# Redesigning a minibinder against a SiaC family protein

The target is a SiaC family regulatory phosphoprotein domain-containing protein from Cytophagales.

Target sequence: MNTLFIQNPDNLSIPDVVLDVKSGKCTISGNSYMENACNFYQTILDWLTIYTRKYQRKMQWDFHLGYYNSSSKKGLTNIIRKLSDYQSSGGQIEVNWYYFKDDLDMLEDVEDLMAYYQFKINAIAYATTYQETWLAKHKKTRALA

Starting binder sequence: MIKLTKGERAYALKFIKIMARYIKKNSGIDLDLDLSEIDKKYSDDQLFRLFESVSEIYKEVENR

The two are predicted to dock like this:
Amino acid sequence: MNTLFIQNPDNLSIPDVVLDVKSGKCTISGNSYMENACNFYQTILDWLTIYTRKYQRKMQWDFHLGYYNSSSKKGLTNIIRKLSDYQSSGGQIEVNWYYFKDDLDMLEDVEDLMAYYQFKINAIAYATTYQETWLAKHKKTRALA
Amino acid sequence: MIKLTKGERAYALKFIKIMARYIKKNSGIDLDLDLSEIDKKYSDDQLFRLFESVSEIYKEVENR
Repeated sequence: MNTLFIQNPDNLSIPDVVLDVKSGKCTISGNSYMENACNFYQTILDWLTIYTRKYQRKMQWDFHLGYYNSSSKKGLTNIIRKLSDYQSSGGQIEVNWYYFKDDLDMLEDVEDLMAYYQFKINAIAYATTYQETWLAKHKKTRALA
Repeated sequence: MIKLTKGERAYALKFIKIMARYIKKNSGIDLDLDLSEIDKKYSDDQLFRLFESVSEIYKEVENR
């Protein structure tokens, strides 16, 4: 099986995904507000199903999301459920969920996932530099127009 | 003129709300933003400029 790379630098509604087979380091970053998120997250879920059946490697999952819509939240929840199931079967998992320090709604979402699945997620607060990246991209588009 | 998708508008409104709450809590400044009316009445360019303005105030309050 191959490492999964998804990058759409011209479409801010789709996050970047790197699921590394060799290291078990998995990252979902950016924003997720595409209208049909189901197919996108099913690709990630299918990869994870194959990976966990084929290997018994430690995985580290890093979530760096600014905004996700309701369909994306369902996909993210399904990822957490699969990671929780893998850990319950003896797998080693570390999950780091980065959130903007004043995004209390996202922190609540992470805490709800931990409580529901009885699954540890390291909620890590970060400063506002994420907003500057989003603004910089829109300023570049505006300058070209 | 900045163009924003529906999702980009929702992103901007979310973070305007978060930053405005922080500004009020940590500086006492109440921007008194009605985000429902802003979503209805602001063009994409107006919303983007509001996002920029609130972000600048937020950075100033955070650096105190």

All structures here, and all verdicts on whether a replacement strengthens, weakens or preserves binding, are computed rather than measured.

## 1. Glu52Arg + Glu62Ile

In helix 3 of the starting binder, our first baseline, Glu52 forms a salt bridge with target Lys139, while Glu62 grazes target Lys101, Ala127 and Thr128. Predicted affinity falls, and the mutant has no reliable pose. Arginine beside Lys139 probably turns attraction into repulsion, though Glu62Ile may contribute.

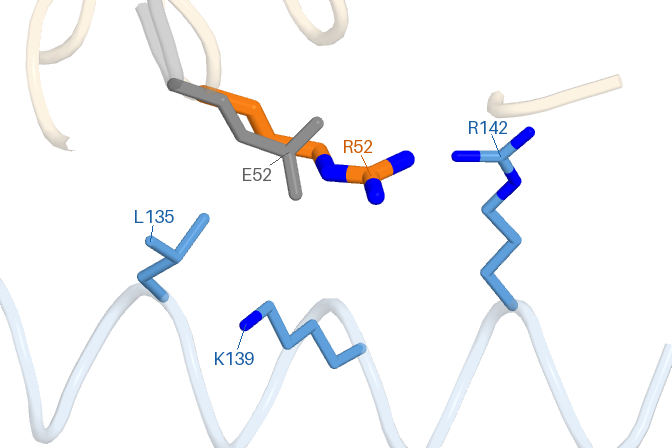
Glu52Arg near target Leu135, Lys139 and Arg142, with the old side chain gray, the new one orange and target residues blue. Here and below, any dashes link polar atoms that lie close in one sampled model; the description keeps to bonds found in a majority of the models.

## 2. Gly7Ala + Glu52Gln

Gly7, in binder helix 1, brushes target Tyr33 and Tyr67, and Glu52 pairs with target Lys139. The combination is predicted to be damaging, leaving the binding mode uncertain. Neutral glutamine cannot keep the salt bridge, and alanine might crowd the tyrosines; either could be responsible.

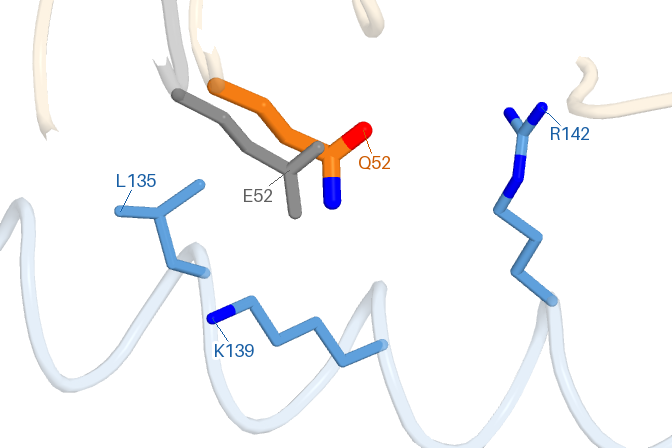
Glu52Gln beside target Leu135, Lys139 and Arg142.

## 3. Tyr11Leu + Lys59His

Tyr11 in helix 1 rests against target Asn31, Tyr67 and Trp134, and Lys59 in helix 3 makes a salt bridge with target Glu132. Predicted affinity falls. No dependable complex emerges, but leucine lacks the aromatic ring and histidine is mostly uncharged, so both interactions may suffer.

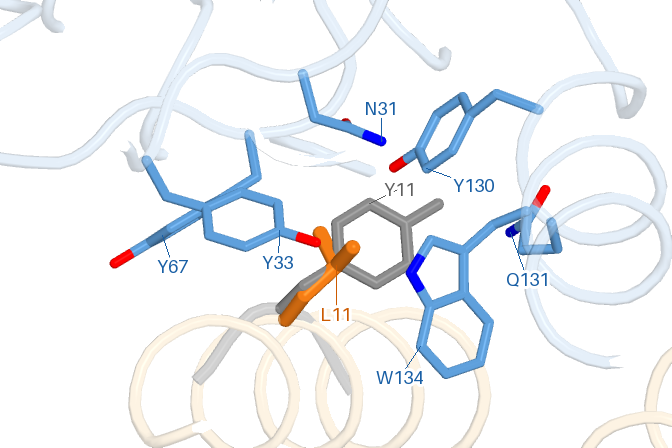
Tyr11Leu among target Asn31, Tyr33, Tyr67 and Trp134.

## 4. Gly7Thr + Tyr58Asp

Gly7 lies at the edge of target Tyr33 and Tyr67. Tyr58, in helix 3, contacts target Phe100 and hydrogen-bonds to target Asp102. This mutant is predicted to be damaging and cannot be placed with confidence. Trading a ring for a negative charge near Asp102 is a plausible cause, although it is not tested alone.

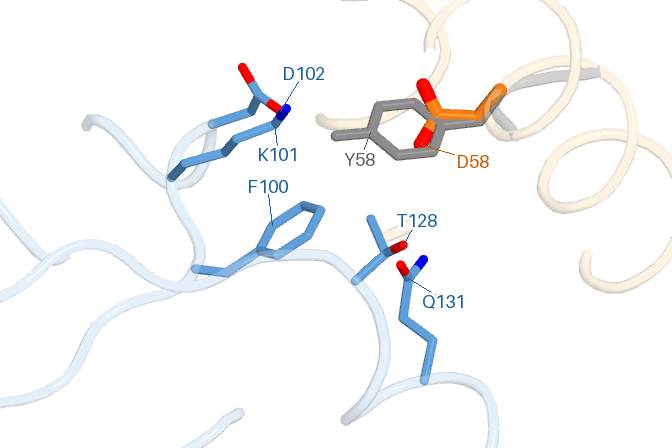
Tyr58Asp overlaid on the baseline pose, near target Phe100, Lys101 and Asp102.

## 5. Arg21Tyr

Arg21 in helix 1 makes only glancing contact with target Leu104. With tyrosine here, predicted affinity falls and the pose becomes uncertain. So faint a contact does not explain the loss.

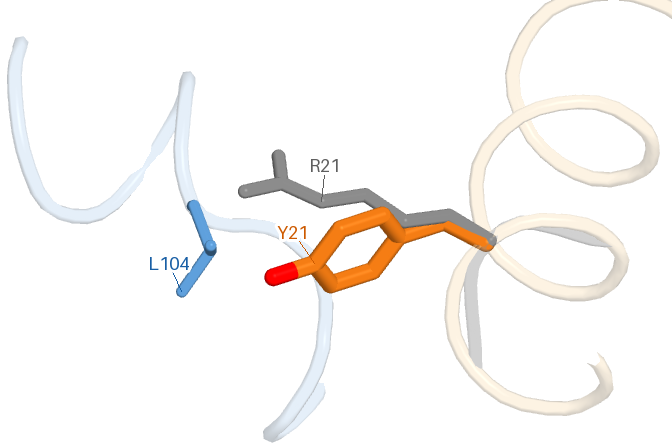
Arg21Tyr overlaid on the baseline pose, beside target Leu104.

## 6. Tyr11Glu

This replacement removes the ring lying against target Asn31, Tyr67 and Trp134. It is predicted to be damaging, with no trustworthy pose to inspect. A carboxylate is costly to strip of water and probably suits this largely aromatic patch poorly.

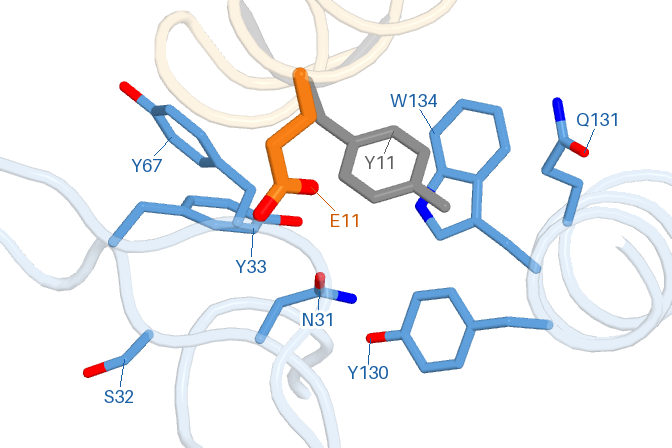
Tyr11Glu overlaid on the baseline pose, among target Asn31, Tyr67 and Trp134.

## 7. Glu62Asp

Glu62 only skims target Lys101, Ala127 and Thr128. Shortening it is predicted to be tolerated, with no clear gain, so the baseline stays. Asp62 makes no lasting contact, while binder Tyr11 gains a hydrogen bond to the target Tyr130 backbone and binder Met19 meets target Gln131. In this baseline, position 62 apparently has little to lose.

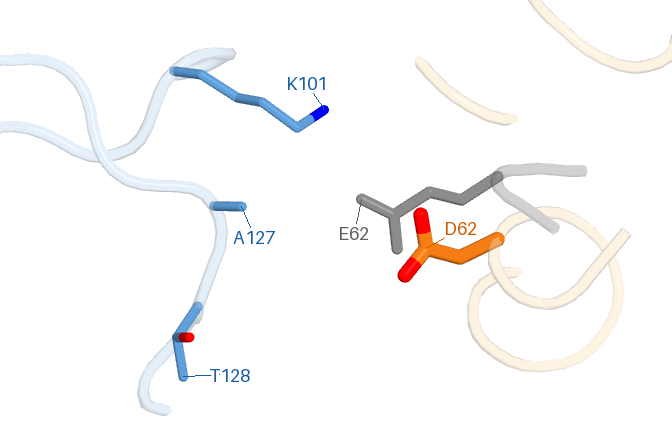
Glu62Asp near target Lys101, Ala127 and Thr128.

## 8. Phe15Trp

Phe15 in helix 1 sits against target Gly66. Predicted affinity rises sharply, and this mutant becomes the baseline.

Trp15 keeps that contact, hydrogen-bonds to the Gly66 backbone and reaches target Phe100. Its indole offers a broader surface and an NH donor, which likely explains the gain. Elsewhere, binder Lys17 and Lys25 form salt bridges with target Asp105 and Asp102 respectively, while binder Tyr22 loses contact with Asp102.

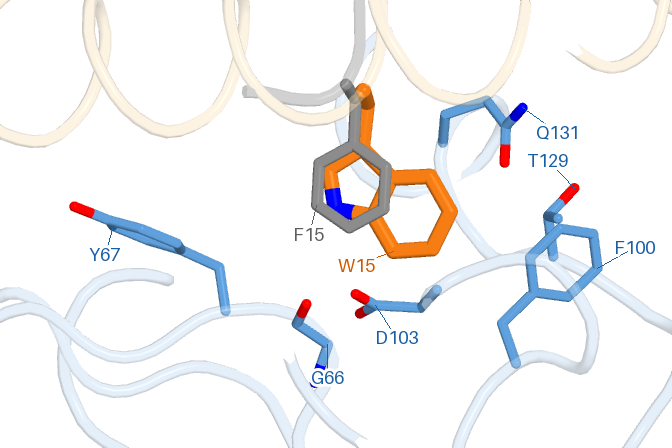
Phe15Trp with target Gly66, Phe100, Thr129 and Gln131.

## 9. Glu8Asp

Glu8 in helix 1 lies against target Tyr33, Trp134 and His138, hydrogen-bonding to the histidine. The shorter acid is predicted to be advantageous and is carried forward.

Asp8 hydrogen-bonds to Tyr33 instead, still touching Trp134 and His138. Binder Tyr11 gains a hydrogen bond to target Gln131, although the Lys17 and Lys25 salt bridges disappear. The shorter reach may let this end of the helix settle more snugly.

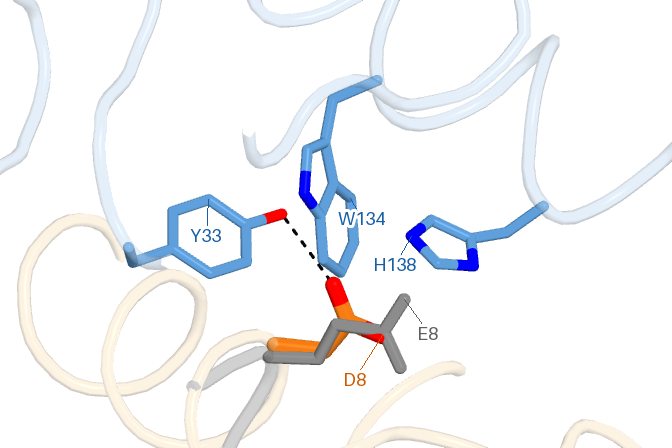
Glu8Asp beside target Tyr33, Trp134 and His138.

## 10. Met19Asp

Met19 in helix 1 has no persistent target contact in this baseline. Predicted affinity falls steeply, and no reliable pose remains. Direct contacts do not account for this; aspartate, charged and a poor helix former, may disturb the binder's own fold.

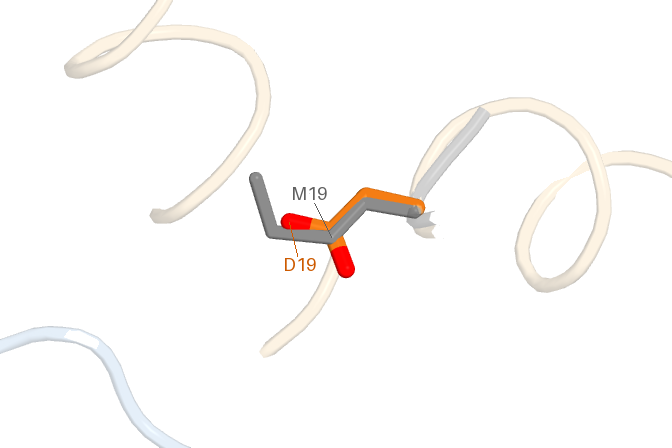
Met19Asp overlaid on the baseline pose, with no target residue close enough to draw.

## 11. Tyr11Gln + Phe48Gln

Tyr11 now contacts target Asn31, Tyr33, Tyr67, Gln131 and Trp134. Phe48, in helix 3, covers target Trp134, Leu135, His138 and Lys139. The pair is predicted to be severely damaging.

Gln11 finds hydrogen bonds to target Asn31 and Tyr130, but Gln48 merely grazes target His138 and Arg142. The new polar contacts seem unable to repay the lost aromatic packing, though each replacement's share is unknown.

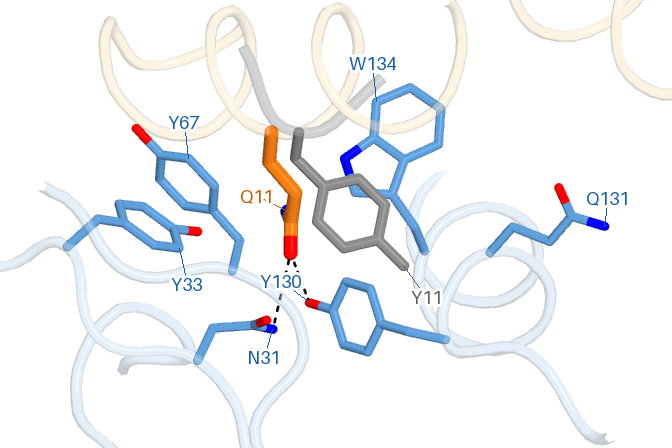
Tyr11Gln among target Asn31, Tyr67, Tyr130 and Trp134.

## 12. Lys3Gln + Trp15Ser

Lys3, in the binder's opening loop, brushes target His138, while Trp15 spans target Gly66, Phe100, Thr129 and Gln131. There is a large fall in predicted affinity, and the pose is unresolved. Serine is much too small to fill the indole's space, making it the likelier culprit, but this pair cannot establish that.

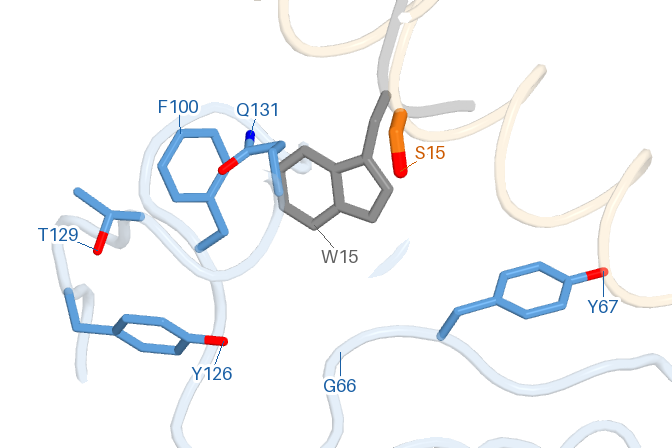
Trp15Ser with target Gly66, Phe100, Thr129 and Gln131.

## 13. Lys3His

Here Lys3, with its faint contact to target His138, changes alone. Predicted affinity falls. His3 touches His138 just as lightly, so the local picture offers no explanation. Binder Asp8, Trp15 and Lys59 lose packing against target His138, Thr129 and Tyr130 respectively, suggesting a shift across the interface.

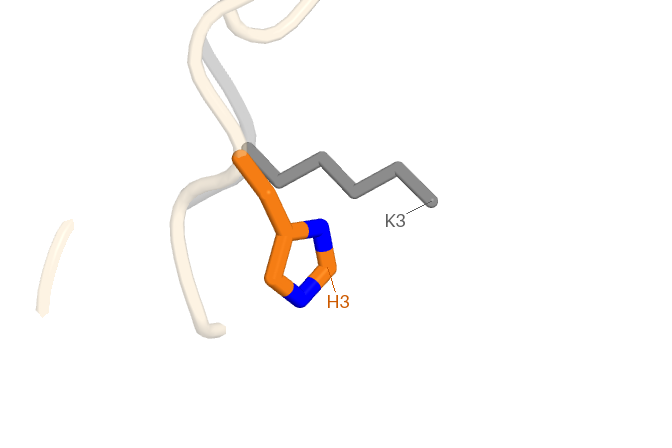
Lys3His, with no target residue near enough to show.

## 14. Ala10Asp + Glu62Gln

Ala10 in helix 1 rests on target Tyr67, and Glu62 now hydrogen-bonds to target Thr128 and Tyr130. Together the replacements are predicted to be damaging. Asp10 hardly reaches Tyr67, and Gln62 has no stable partner. Either a charge against the ring or the lost hydrogen bonds could be the cause.

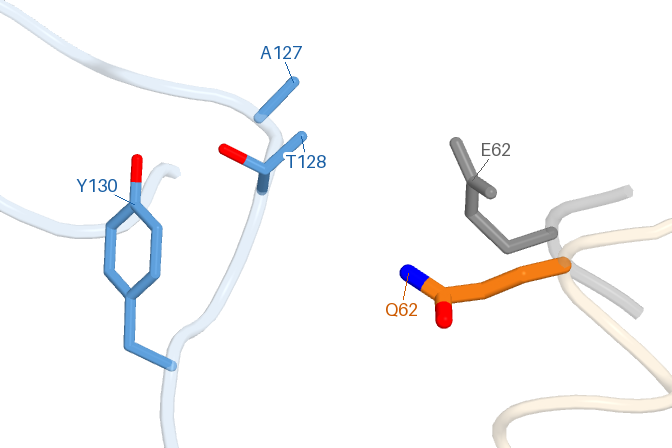
Glu62Gln near target Ala127, Thr128 and Tyr130.

## 15. Ile18Val + Asp39Asn

Ile18 in helix 1 contacts target Phe100, Asp102 and Asp103, whereas Asp39 in helix 2 has no regular target partner. Predicted affinity rises, and both replacements join the baseline.

Val18 keeps the same neighbors, and Asn39 remains unengaged. Binder Lys17 regains its salt bridge with target Asp105, and binder Arg21 hydrogen-bonds to the target Asp102 backbone and leans on target Leu104. Binder Trp15 loses its hydrogen bond to target Gly66, so that bond appears dispensable. Valine may allow a closer approach, or removing a negative charge may help; the two effects are not separated.

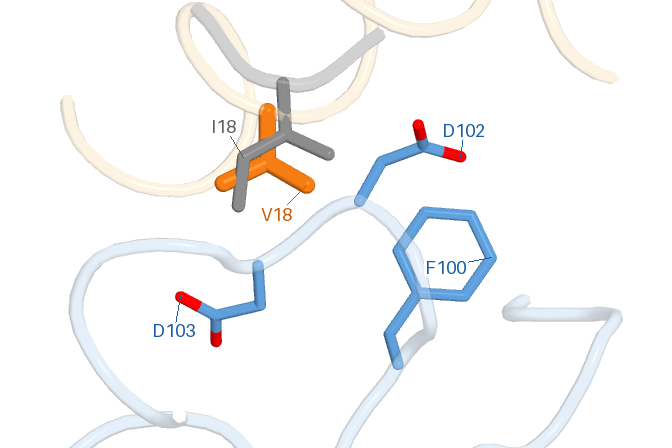
Ile18Val against target Phe100, Asp102 and Asp103.

## 16. Tyr11Pro + Trp15Met

Tyr11 occupies the patch around target Tyr33, Tyr67 and Trp134, and Trp15 covers target Gly66, Phe100, Thr129 and Gln131. Predicted affinity falls a long way.

Pro11 still touches the aromatic patch but loses target Asn31 and the hydrogen bond to Gln131. Met15 reaches only Gln131 and Trp134. Proline probably strains helix 1 as well, and methionine cannot reproduce a flat indole.

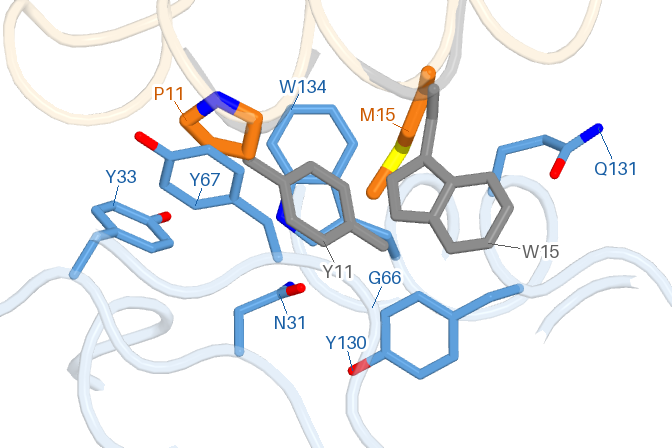
Tyr11Pro + Trp15Met among target Tyr33, Gly66, Tyr67, Gln131 and Trp134.

## 17. Trp15Ser

Trp15, lying across target Gly66, Phe100, Thr129 and Gln131, now becomes serine with no accompanying replacement. This is predicted to be highly damaging and yields no convincing pose. Serine alone is therefore enough for a large loss, most likely by leaving a gap in the interface.

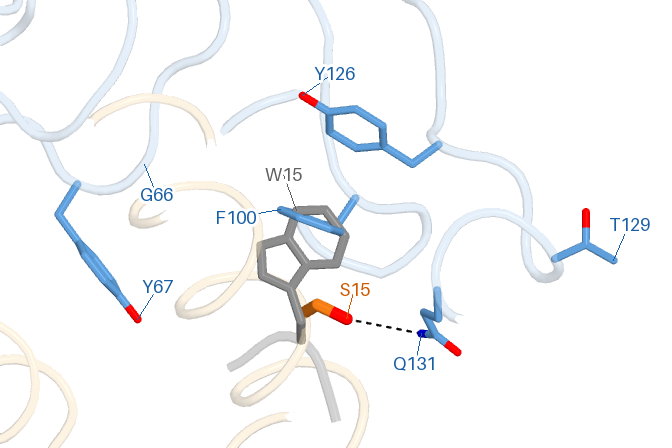
Trp15Ser near target Gly66, Phe100, Thr129 and Gln131.

## 18. Asn63Trp

Asn63, at the end of helix 3, makes no sustained target contact. Predicted affinity is essentially unchanged, and the baseline is kept. Trp63 finds no steady partner either, suggesting that a large ring helps only where it has a surface to cover.

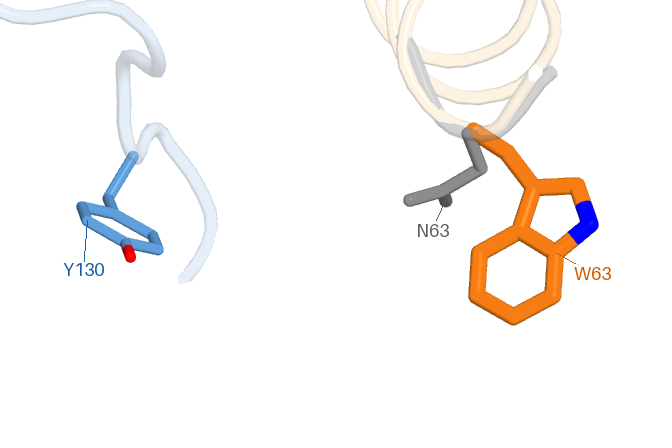
Asn63Trp with target Tyr130.

## 19. Glu62Leu

Glu62 lies against target Thr128 and hydrogen-bonds to both it and target Tyr130. Leucine is predicted to be damaging. It touches both residues, but its side chain cannot hydrogen-bond, which probably explains the loss. The tolerated Glu62Asp came in an earlier baseline that lacked these bonds.

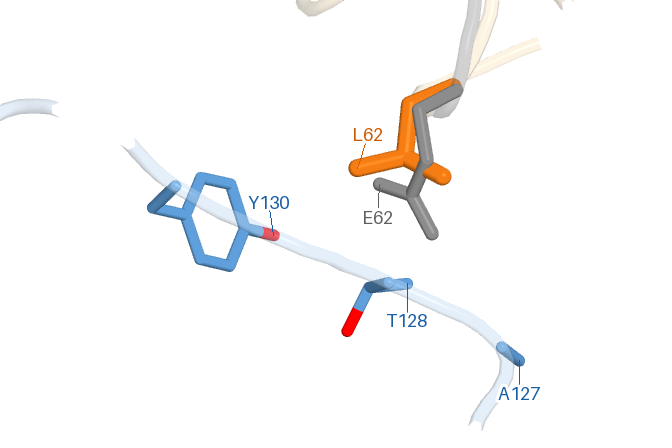
Glu62Leu beside target Ala127, Thr128 and Tyr130.

## The best design and what the target favors

The best design is mutant 15, carrying Phe15Trp + Glu8Asp + Ile18Val + Asp39Asn. Its predicted affinity is far above that of the start, and its interface is modelled with confidence.

Final binder sequence: MIKLTKGDRAYALKWIKVMARYIKKNSGIDLDLDLSEINKKYSDDQLFRLFESVSEIYKEVENR

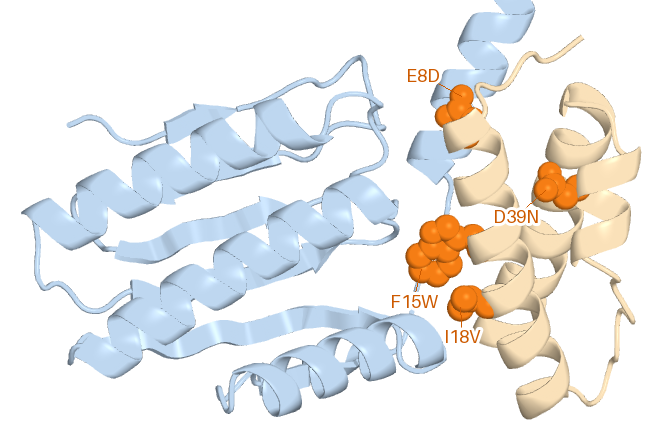
The whole final complex, with the target pale blue, the binder pale orange and side chains that differ from the start as orange spheres.

The predictions favor aromatic anchors on binder helix 1: tryptophan at 15, across target Gly66 and Phe100, and tyrosine at 11, against target Tyr67 and Trp134. They also favor a short acid at 8, hydrogen-bonding to target Tyr33, and glutamate at 62 when it can reach target Thr128 and Tyr130.

Other preferences rest on paired replacements and are less certain. These are alanine at binder position 10, valine at 18 together with asparagine at 39, and aromatic rings at 48 and 58. The same caution applies to binder Glu52 and Lys59, which complement the charges of target Lys139 and Glu132.

The predictions argue against shrinking the aromatic anchors, placing an acid at binder position 11 or 19, or exchanging the hydrogen bonds at 62 for hydrophobic contact. They also favor keeping binder Lys3 and Arg21: a residue that scarcely meets the target is not necessarily free to change.